Target: DUF3806 domain-containing protein from Planctomycetota.

Target sequence: MPFNRINGFYVGAFQMPEKPEMTIDERNEELNEALTARLEQLKAVIEDQENQFKAMRLACDAMHAYRSEGMEDDQRNCIGEINWYVGMIKLKGGWRLCYAKDHEHYSWPGESIDWKPLVDCSIEERIDAVPHIGALREAIVKSKESLVPELEKAIEAVAKLTK

Starting minibinder: MERKEAFKIFRELRRKVMKKAQEKGIPSFPRLPEEEKERLAKIFIYVQENAENLTEEDIKNLFK

Computed backbone of the complex, before any changes:
């Protein structure tokens, strides 16, 4: 460690002879290369998983809440929840693997979850959500199980119109 | 009862509503019909305003 600005006492700077150390600029460049490579790999893995979920044939939105925290007022009363979701959600461009952090106040209804494609999320959001996307396989299957009885009811209702 | 206790009972009952909704294919609170979301919010507001005068049974009756 250099001591180049110790006031009032003369302490010389000296080098440790054990190993040459990388400069800050060299370390930064190596880190930038590693980060770029890892971010490209992460995007590819997310997109591959998105495609695998699409291949399961989505019939409706599927989602998984992976974290929930209470929201408190100034008096520590629980007045709502913060819920973190991953989901396969139909957006304008088709089915997307998405993330959402949703603030739900109990005193008034929320409008909708603000879904964002996971590949468009911040690095921190992607790191936080990626361990939980595997749960969507079961969520997708369960969404279809719930839908089948509803379709049967709808078919029955239309069939009655012709009789 | 104390407000904190009333809110805990409300949250437990709301979770039961969501469990039943999930059995019918509604995966989360925001996906409830707007009327149902509004009803749950009105129940919470009533509990918030009246907690000192409510019993656990009173709160259960709000949910029917």
């Amino acid at each position: 460690m250099p001591f180049n600005r110790i006031n009032g006492f003369y302490v010389g700077a000296f080098q440790m002879p054990e190993k040459p150390e990388m400069t800050i600029d060299e370390r930064n460049e190596e880190l930038n290369e590693a980060l770029t490579a890892r971010l490209e790999q992460l995007k590819a893995v997310i997109e591959d998983q998105e495609n695998q979920f699409k291949a399961m044939r989505l019939a409706c939105d599927a989602m998984h809440a992976y974290r929930s925290e209470g929201m408190e007022d100034d008096q520590r009363n629980c007045i709502g929840e913060i819920n973190w979701y991953v989901g396969m959600i139909k957006l304008k461009g088709g089915w997307r693997l998405c993330y959402a952090k949703d603030h739900e106040h109990y005193s008034w209804p929320g409008e909708s979850i603000d879904w964002k494609p996971l590949v468009d999320c911040s690095i921190e959001e992607r790191i936080d959500a990626v361990p939980h996307i595997g749960a969507l396989r079961e969520a997708i299957v369960k969404s279809k199980e719930s839908l089948v009885p509803e379709l049967e009811k709808a078919i029955e209702a239309v069939a009655k119109l012709t009789k | 009862m104390e407000r904190k206790e009333a809110f805990k009972i409300f949250r437990e009952l709301r979770r039961k509503v969501m469990k039943k909704a999930q059995e019918k294919g509604i995966p989360s609170f925001p996906r409830l019909p707007e009327e149902e979301k509004e009803r749950l919010a009105k129940i919470f507001i009533y509990v918030q305003e009246n907690a000192e005068n409510l019993t656990e049974e009173d709160i259960k009756n709000l949910f029917k």

Structures and binding changes alike come from computational prediction, not from laboratory measurement.

## Variant 1: Arg11→Leu/Gly25→Pro

With Arg11→Leu/Gly25→Pro applied to the starting binder, predicted binding is reduced. Arg11, in the binder's first helix, forms a salt bridge with target Glu81, hydrogen-bonds to Tyr106 and rests against Cys78. Loop residue Gly25 only grazes target Ser146. Leucine cannot make either polar bond, a plausible cost, but the variant has no reliable pose and the proline may also contribute. The start remains the current lead.

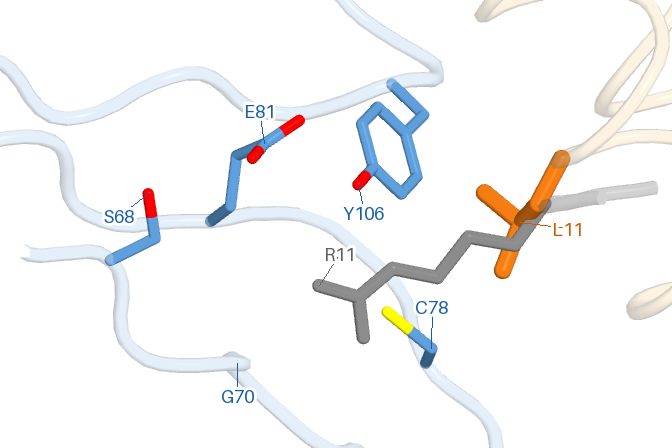
Arg11→Leu near target Cys78, Glu81 and Tyr106, with the old side chain gray, the new one orange and target residues blue. Dashes in these pictures mark polar contacts in a single prediction; the description keeps to bonds found in a majority of the models.

## Variant 2: Phe7→Lys

Per the prediction, Phe7→Lys appears to compromise binding severely. Phe7, in the first helix, lies against target Asn77. The mutant cannot be placed with confidence, but a flexible, charged side chain is probably a poor substitute for that nonpolar surface.

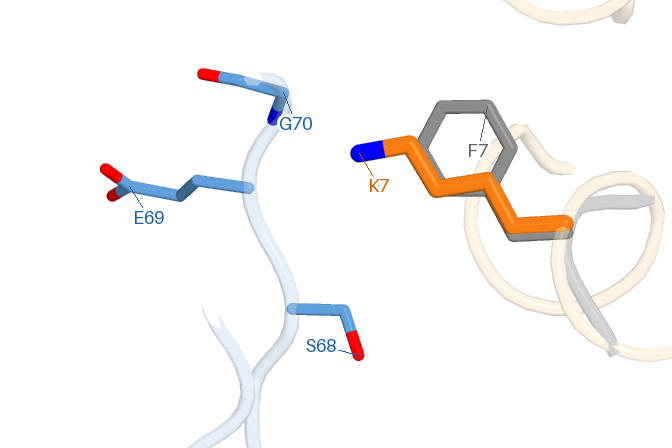
Phe7→Lys near target Ser68, Glu69 and Gly70, with the old binder overlaid on the new pose.

## Variant 3: Phe7→Met/Pro30→Val

The Phe7→Met/Pro30→Val variant is predicted to bind less tightly than the current lead. Methionine keeps the position facing target Asn77 nonpolar, while valine replaces a loop proline that brushes target Tyr85. The resulting pose is uncertain, and either mutation could be responsible.

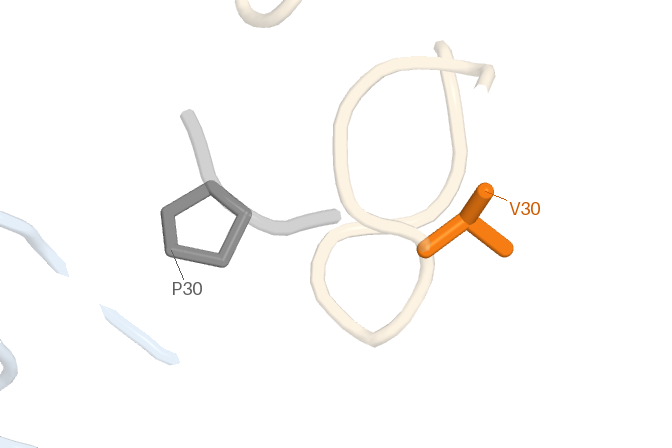
Pro30→Val, with the old binder overlaid on the new pose.

## Variant 4: Glu23→Phe/Phe44→Asp

With Glu23→Phe/Phe44→Asp applied, modelled binding is greatly reduced. Phe44, in the second helix, sits against target Ile79, Tyr106 and Ser107, whereas first-helix Glu23 only skims target Ser146. Putting a carboxylate on the largely nonpolar patch is the likelier problem, though the mutations are not separated and no dependable pose emerges.

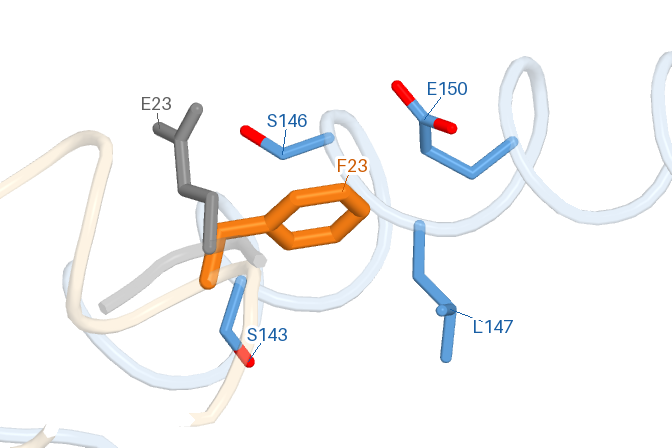
Glu23→Phe near target Ser143, Ser146, Leu147 and Glu150, with the old binder overlaid on the new pose.

## Variant 5: Arg3→Glu/Phe29→Tyr

In the model, Arg3→Glu/Phe29→Tyr appears to weaken binding. Arg3, early in the first helix, lightly touches target Gln75 and Asn77, and loop residue Phe29 has no consistent partner. One mutation reverses a charge and the other adds a hydroxyl, but these sparse contacts and an unresolved pose do not explain the loss.

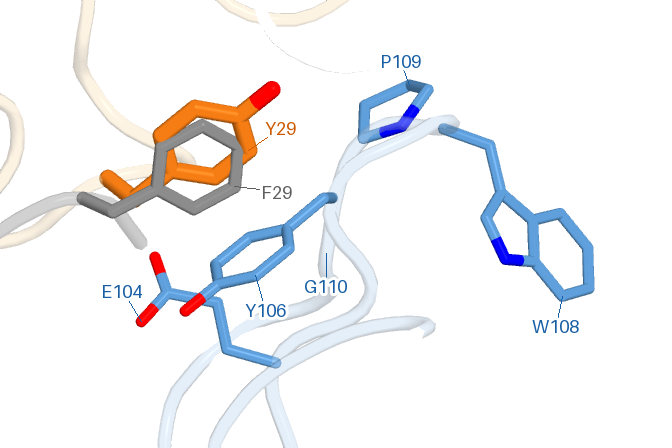
Phe29→Tyr near target Glu104, Tyr106, Trp108 and Pro109.

## Variant 6: Arg31→Lys

The Arg31→Lys variant is expected to bind about as tightly as the current lead. This loop position trades a glancing contact with target Met63 for a salt bridge to Asp61. Binder Phe7 and Phe44 gain contact with target Cys78, while binder Lys37 leaves target Pro109. The charge-preserving swap brings no clear net benefit and is not kept.

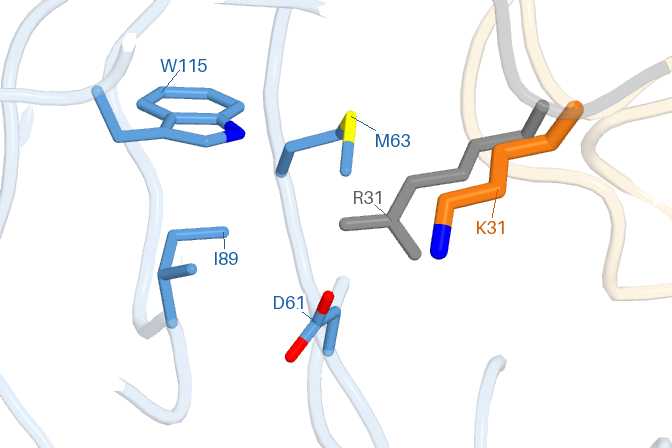
Arg31→Lys near target Asp61 and Met63.

## Variant 7: Phe7→Gln/Phe44→Thr

With Phe7→Gln/Phe44→Thr applied, computed binding drops. The rings that meet target Asn77 and the Ile79, Tyr106 and Ser107 patch both give way to smaller, polar groups. Lost nonpolar packing is a reasonable inference, although there is no trustworthy pose to confirm it.

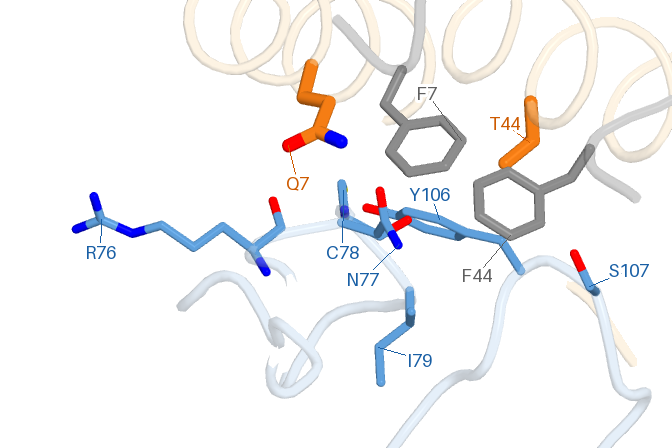
Phe7→Gln/Phe44→Thr near target Asn77, Ile79, Tyr106 and Ser107.

## Variant 8: Arg11→Met

Per the prediction, Arg11→Met appears to compromise binding. The pose is uncertain, but methionine offers a long, flexible chain without the charged group that bonds to target Glu81 and Tyr106. This single mutation suggests that a chain able to rest on target Cys78 is not enough.

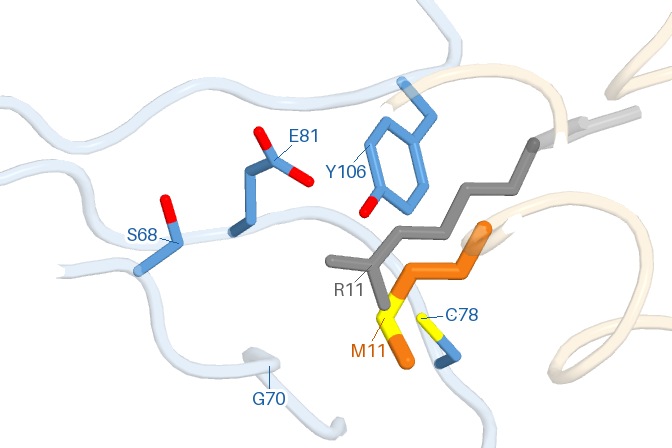
Arg11→Met near target Cys78, Glu81 and Tyr106.

## Variant 9: Lys4→Arg/Pro30→Arg

The Lys4→Arg/Pro30→Arg variant is predicted to bind more tightly than the current lead. Where Pro30 hardly reached target Tyr85, Arg30 forms a salt bridge with target Asp102, hydrogen-bonds to the backbone of His103 and Glu111, and lies along Glu104, Ser112 and Ile113. A long, cationic hydrogen-bond donor suits this acidic region.

In the first helix, Arg4 only brushes target Arg76 and Asn77, whereas Lys4 rested against Arg76. Binder Lys37 also loses target Pro109. Arg30 looks like the main contributor, but it is not tested alone. Both mutations carry forward.

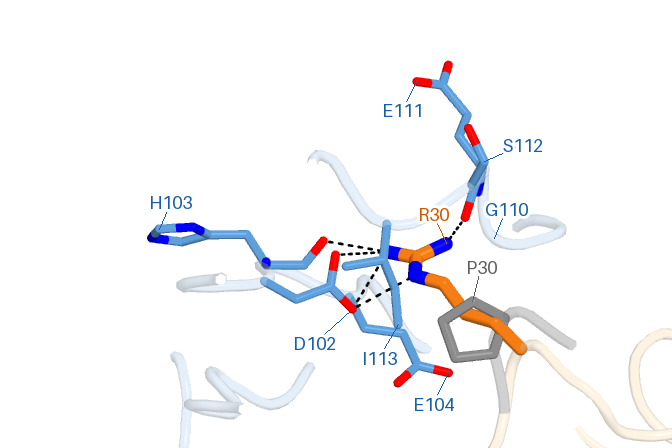
Pro30→Arg near target Asp102, His103, Glu104 and Glu111.

## Variant 10: Arg31→Lys/Phe44→Leu

With Arg31→Lys/Phe44→Leu applied, predicted binding falls sharply, and no reliable pose remains. In the current lead, Arg31 pairs with target Asp61, as lysine did in the neutral variant 6. Suspicion therefore falls on Leu44, which is hydrophobic but may lack the broad, flat face needed to cover target Ile79, Tyr106 and Ser107.

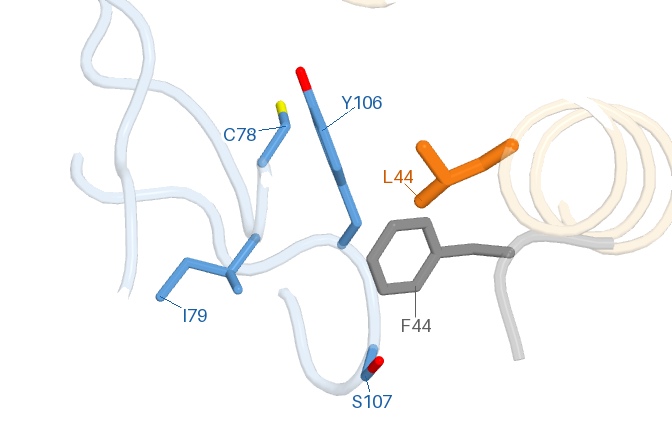
Phe44→Leu near target Ile79, Tyr106 and Ser107.

## Variant 11: Arg11→Phe

In the model, Arg11→Phe appears to weaken binding drastically. Arg11 lies against target Cys78 and Tyr106 while pairing with Glu81. A rigid, neutral ring cannot keep that salt bridge and may fit poorly, though the mutant's placement is too uncertain to tell.

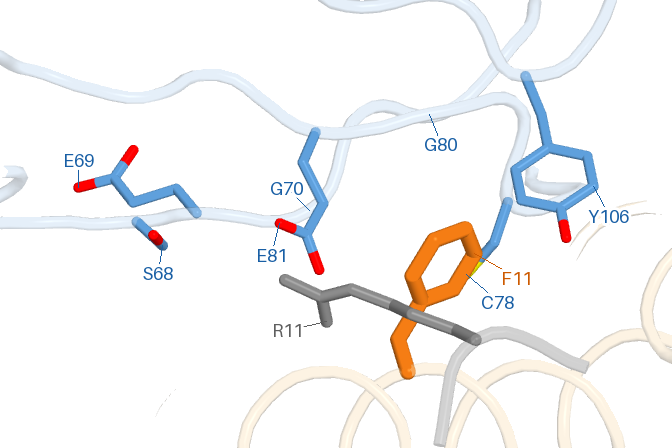
Arg11→Phe near target Cys78, Glu81 and Tyr106.

## Variant 12: Ser28→Met/Phe29→Lys

The Ser28→Met/Phe29→Lys variant is expected to bind less tightly than the current lead. In the binder loop, Ser28 rests on target Tyr85 and Phe29 on target Glu104. Met28 finds no stable partner, and Lys29 only grazes target Asp61.

The binder shifts, so that its Phe7 moves from target Asn77 to Cys78, its Gln22 replaces its Pro27 against target Met63, and its Glu23 pairs with target Lys142. Binder Arg30 loses its salt bridge to target Asp102. The new contacts apparently fail to compensate for the disturbed loop.

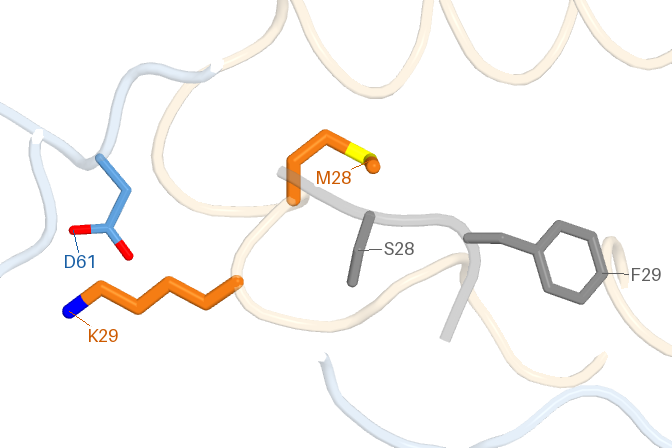
Ser28→Met/Phe29→Lys near target Asp61, with the old binder overlaid on the new pose.

## Variant 13: Arg14→Tyr

With Arg14→Tyr applied, modelled binding is greatly enhanced. Arg14, in the first helix, forms salt bridges with target Glu81 and Glu104 and contacts Tyr106. Tyr14 instead lies against Glu81 and Tyr106 and hydrogen-bonds to Glu104. Binder Arg11 leaves target Tyr106 and settles against Gly70 and Glu81, and binder Arg4 closes on target Arg76. Binder Arg30 gives up its hydrogen bond to target His103 and its packing against Glu111.

Tyrosine may suit the site because it combines a packing surface with a polar tip, while binder Arg11 still balances the charge of target Glu81. This variant becomes the current lead.

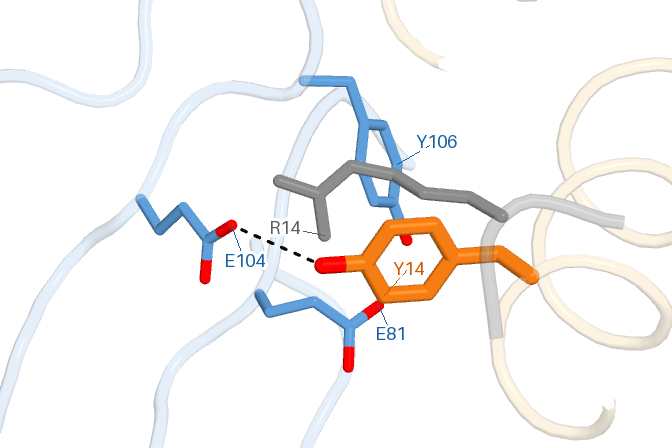
Arg14→Tyr near target Glu81, Glu104 and Tyr106.

## Variant 14: Arg11→His

Per the prediction, Arg11→His appears to compromise binding severely. Histidine still touches target Cys78 and Glu81 and makes hydrogen bonds to Glu81 and Tyr106. However, it loses the salt bridge and arginine's reach to target Glu69 and Gly70, and binder Arg4 loses its packing against target Arg76. Hydrogen bonds from a shorter, mostly neutral side chain seem unable to replace length and charge.

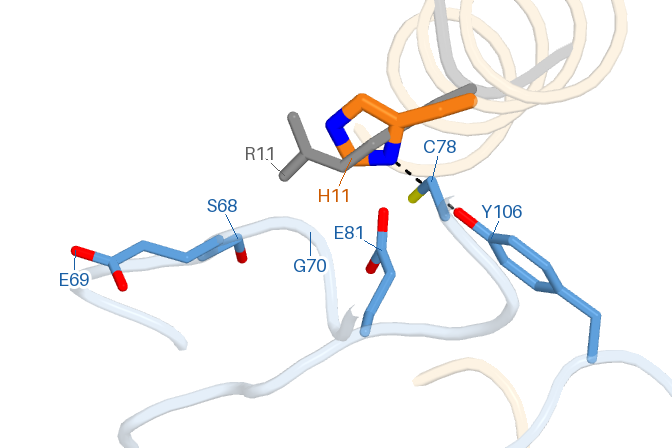
Arg11→His near target Glu69, Gly70, Cys78, Glu81 and Tyr106.

## Variant 15: Phe7→Asp

The Phe7→Asp variant is predicted to bind less tightly than the current lead. Phe7 now spans target Asn77 and Cys78, but aspartate reaches only Cys78. It covers less surface, and probably pays to shed water from a charge that has no partner.

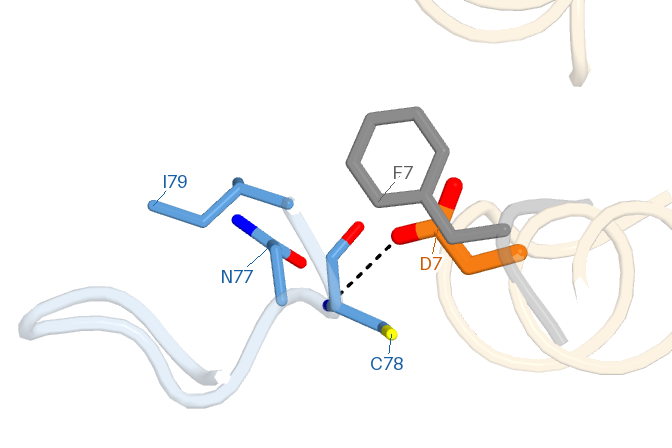
Phe7→Asp near target Asn77, Cys78 and Ile79.

## Variant 16: Ala41→Ile/Phe44→Leu

With Ala41→Ile/Phe44→Leu applied, computed binding is much reduced, and the pose is unresolved. Ala41, in the second helix, skims target Tyr106 and Ser107, where a branched isoleucine could crowd the interface. Leu44 again accompanies a large loss, which strengthens the case for the ring without isolating it.

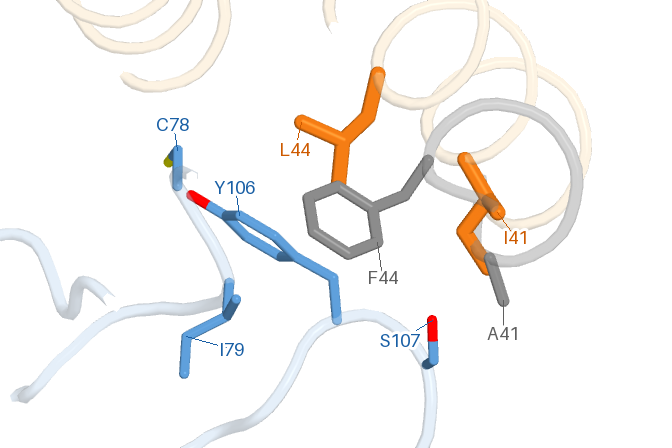
Ala41→Ile/Phe44→Leu near target Ile79, Tyr106 and Ser107.

## Variant 17: Arg4→Glu/Arg15→Leu

In the model, Arg4→Glu/Arg15→Leu appears to weaken binding. Glu4 removes a like-charge pairing with target Arg76, yet only grazes that residue and Asn77. Further along the first helix, Arg15 hydrogen-bonds to target Ser68 and forms a salt bridge with Glu81, while leucine merely brushes both. The lost packing and polar bonds probably outweigh any relief of repulsion.

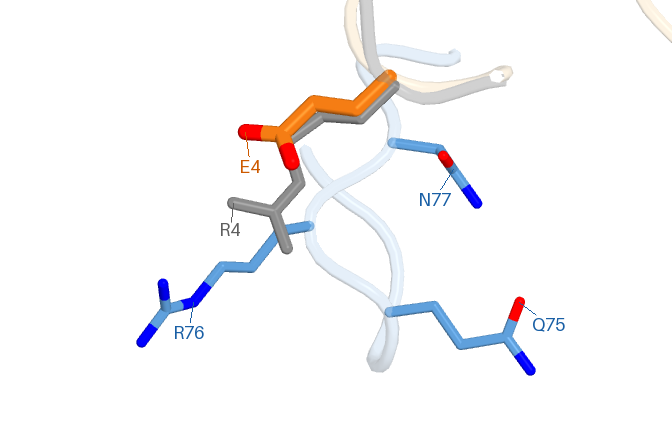
Arg4→Glu near target Gln75, Arg76 and Asn77.

## Variant 18: Phe7→Leu/Phe29→Val

The Phe7→Leu/Phe29→Val variant is expected to bind more tightly than the current lead. Leu7 keeps target Asn77 but releases Cys78, and Val29 keeps target Pro109 but releases Glu104. Binder Gln22 now rests on target Ala65 and hydrogen-bonds to its backbone, while the backbone of binder Glu23 bonds to target Lys142. Binder Tyr14 loses its hydrogen bond to target Glu104, suggesting that bond is dispensable. Smaller nonpolar side chains may let the binder seat better, though their separate effects are unknown. Both mutations are kept.

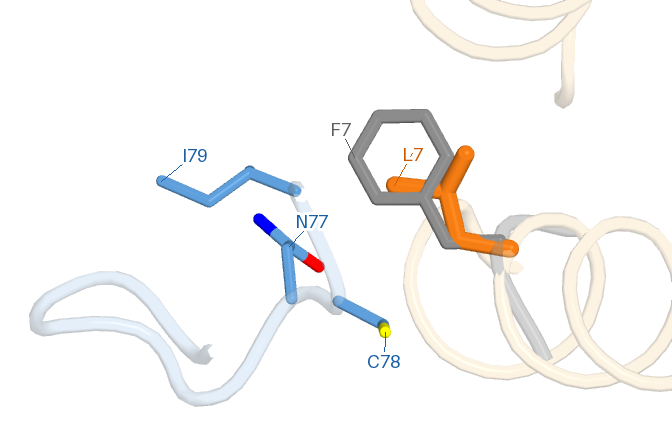
Phe7→Leu near target Asn77, Cys78 and Ile79.

## What the predictions favor

Variant 18 is the best overall. It carries Lys4→Arg/Phe7→Leu/Arg14→Tyr/Phe29→Val/Pro30→Arg, has a confidently modelled interface and is predicted to bind far better than the start.

Final sequence: MERREALKIFRELYRKVMKKAQEKGIPSVRRLPEEEKERLAKIFIYVQENAENLTEEDIKNLFK

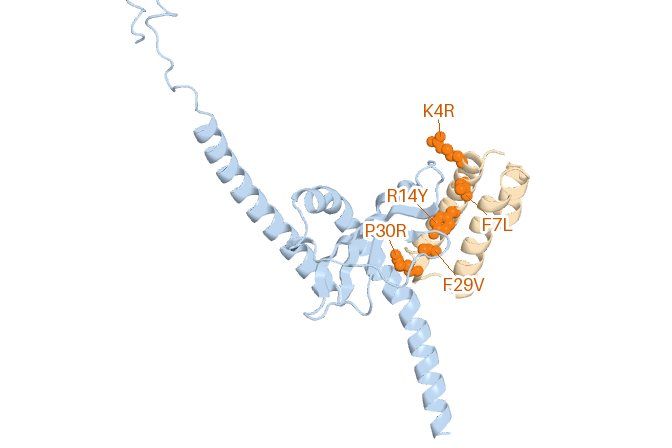
The whole final complex, with the target pale blue, the binder pale orange and side chains that differ from the start as orange spheres.

On the binder's first helix, the predictions favor arginine at 11, paired with target Glu81, and tyrosine at 14, against target Glu81 and Tyr106. Single mutations support both. Position 7 appears to prefer a nonpolar side chain, leucine or phenylalanine, against target Asn77.

Paired mutations give less direct support for phenylalanine at 44 over target Ile79, Tyr106 and Ser107, arginine at 30 reaching target Asp102 and the nearby backbone, and arginine at 15 beside target Ser68 and Glu81. The best design also has compact side chains at 28, 29 and 41.

The predictions argue against either charge at binder position 7, neutral replacements at 11, and smaller or polar residues at 44. Charge matching alone is a poor guide to this acidic surface: the salt bridge at 11 appears important, yet one helical turn away, tyrosine fares far better than a salt-bridging arginine.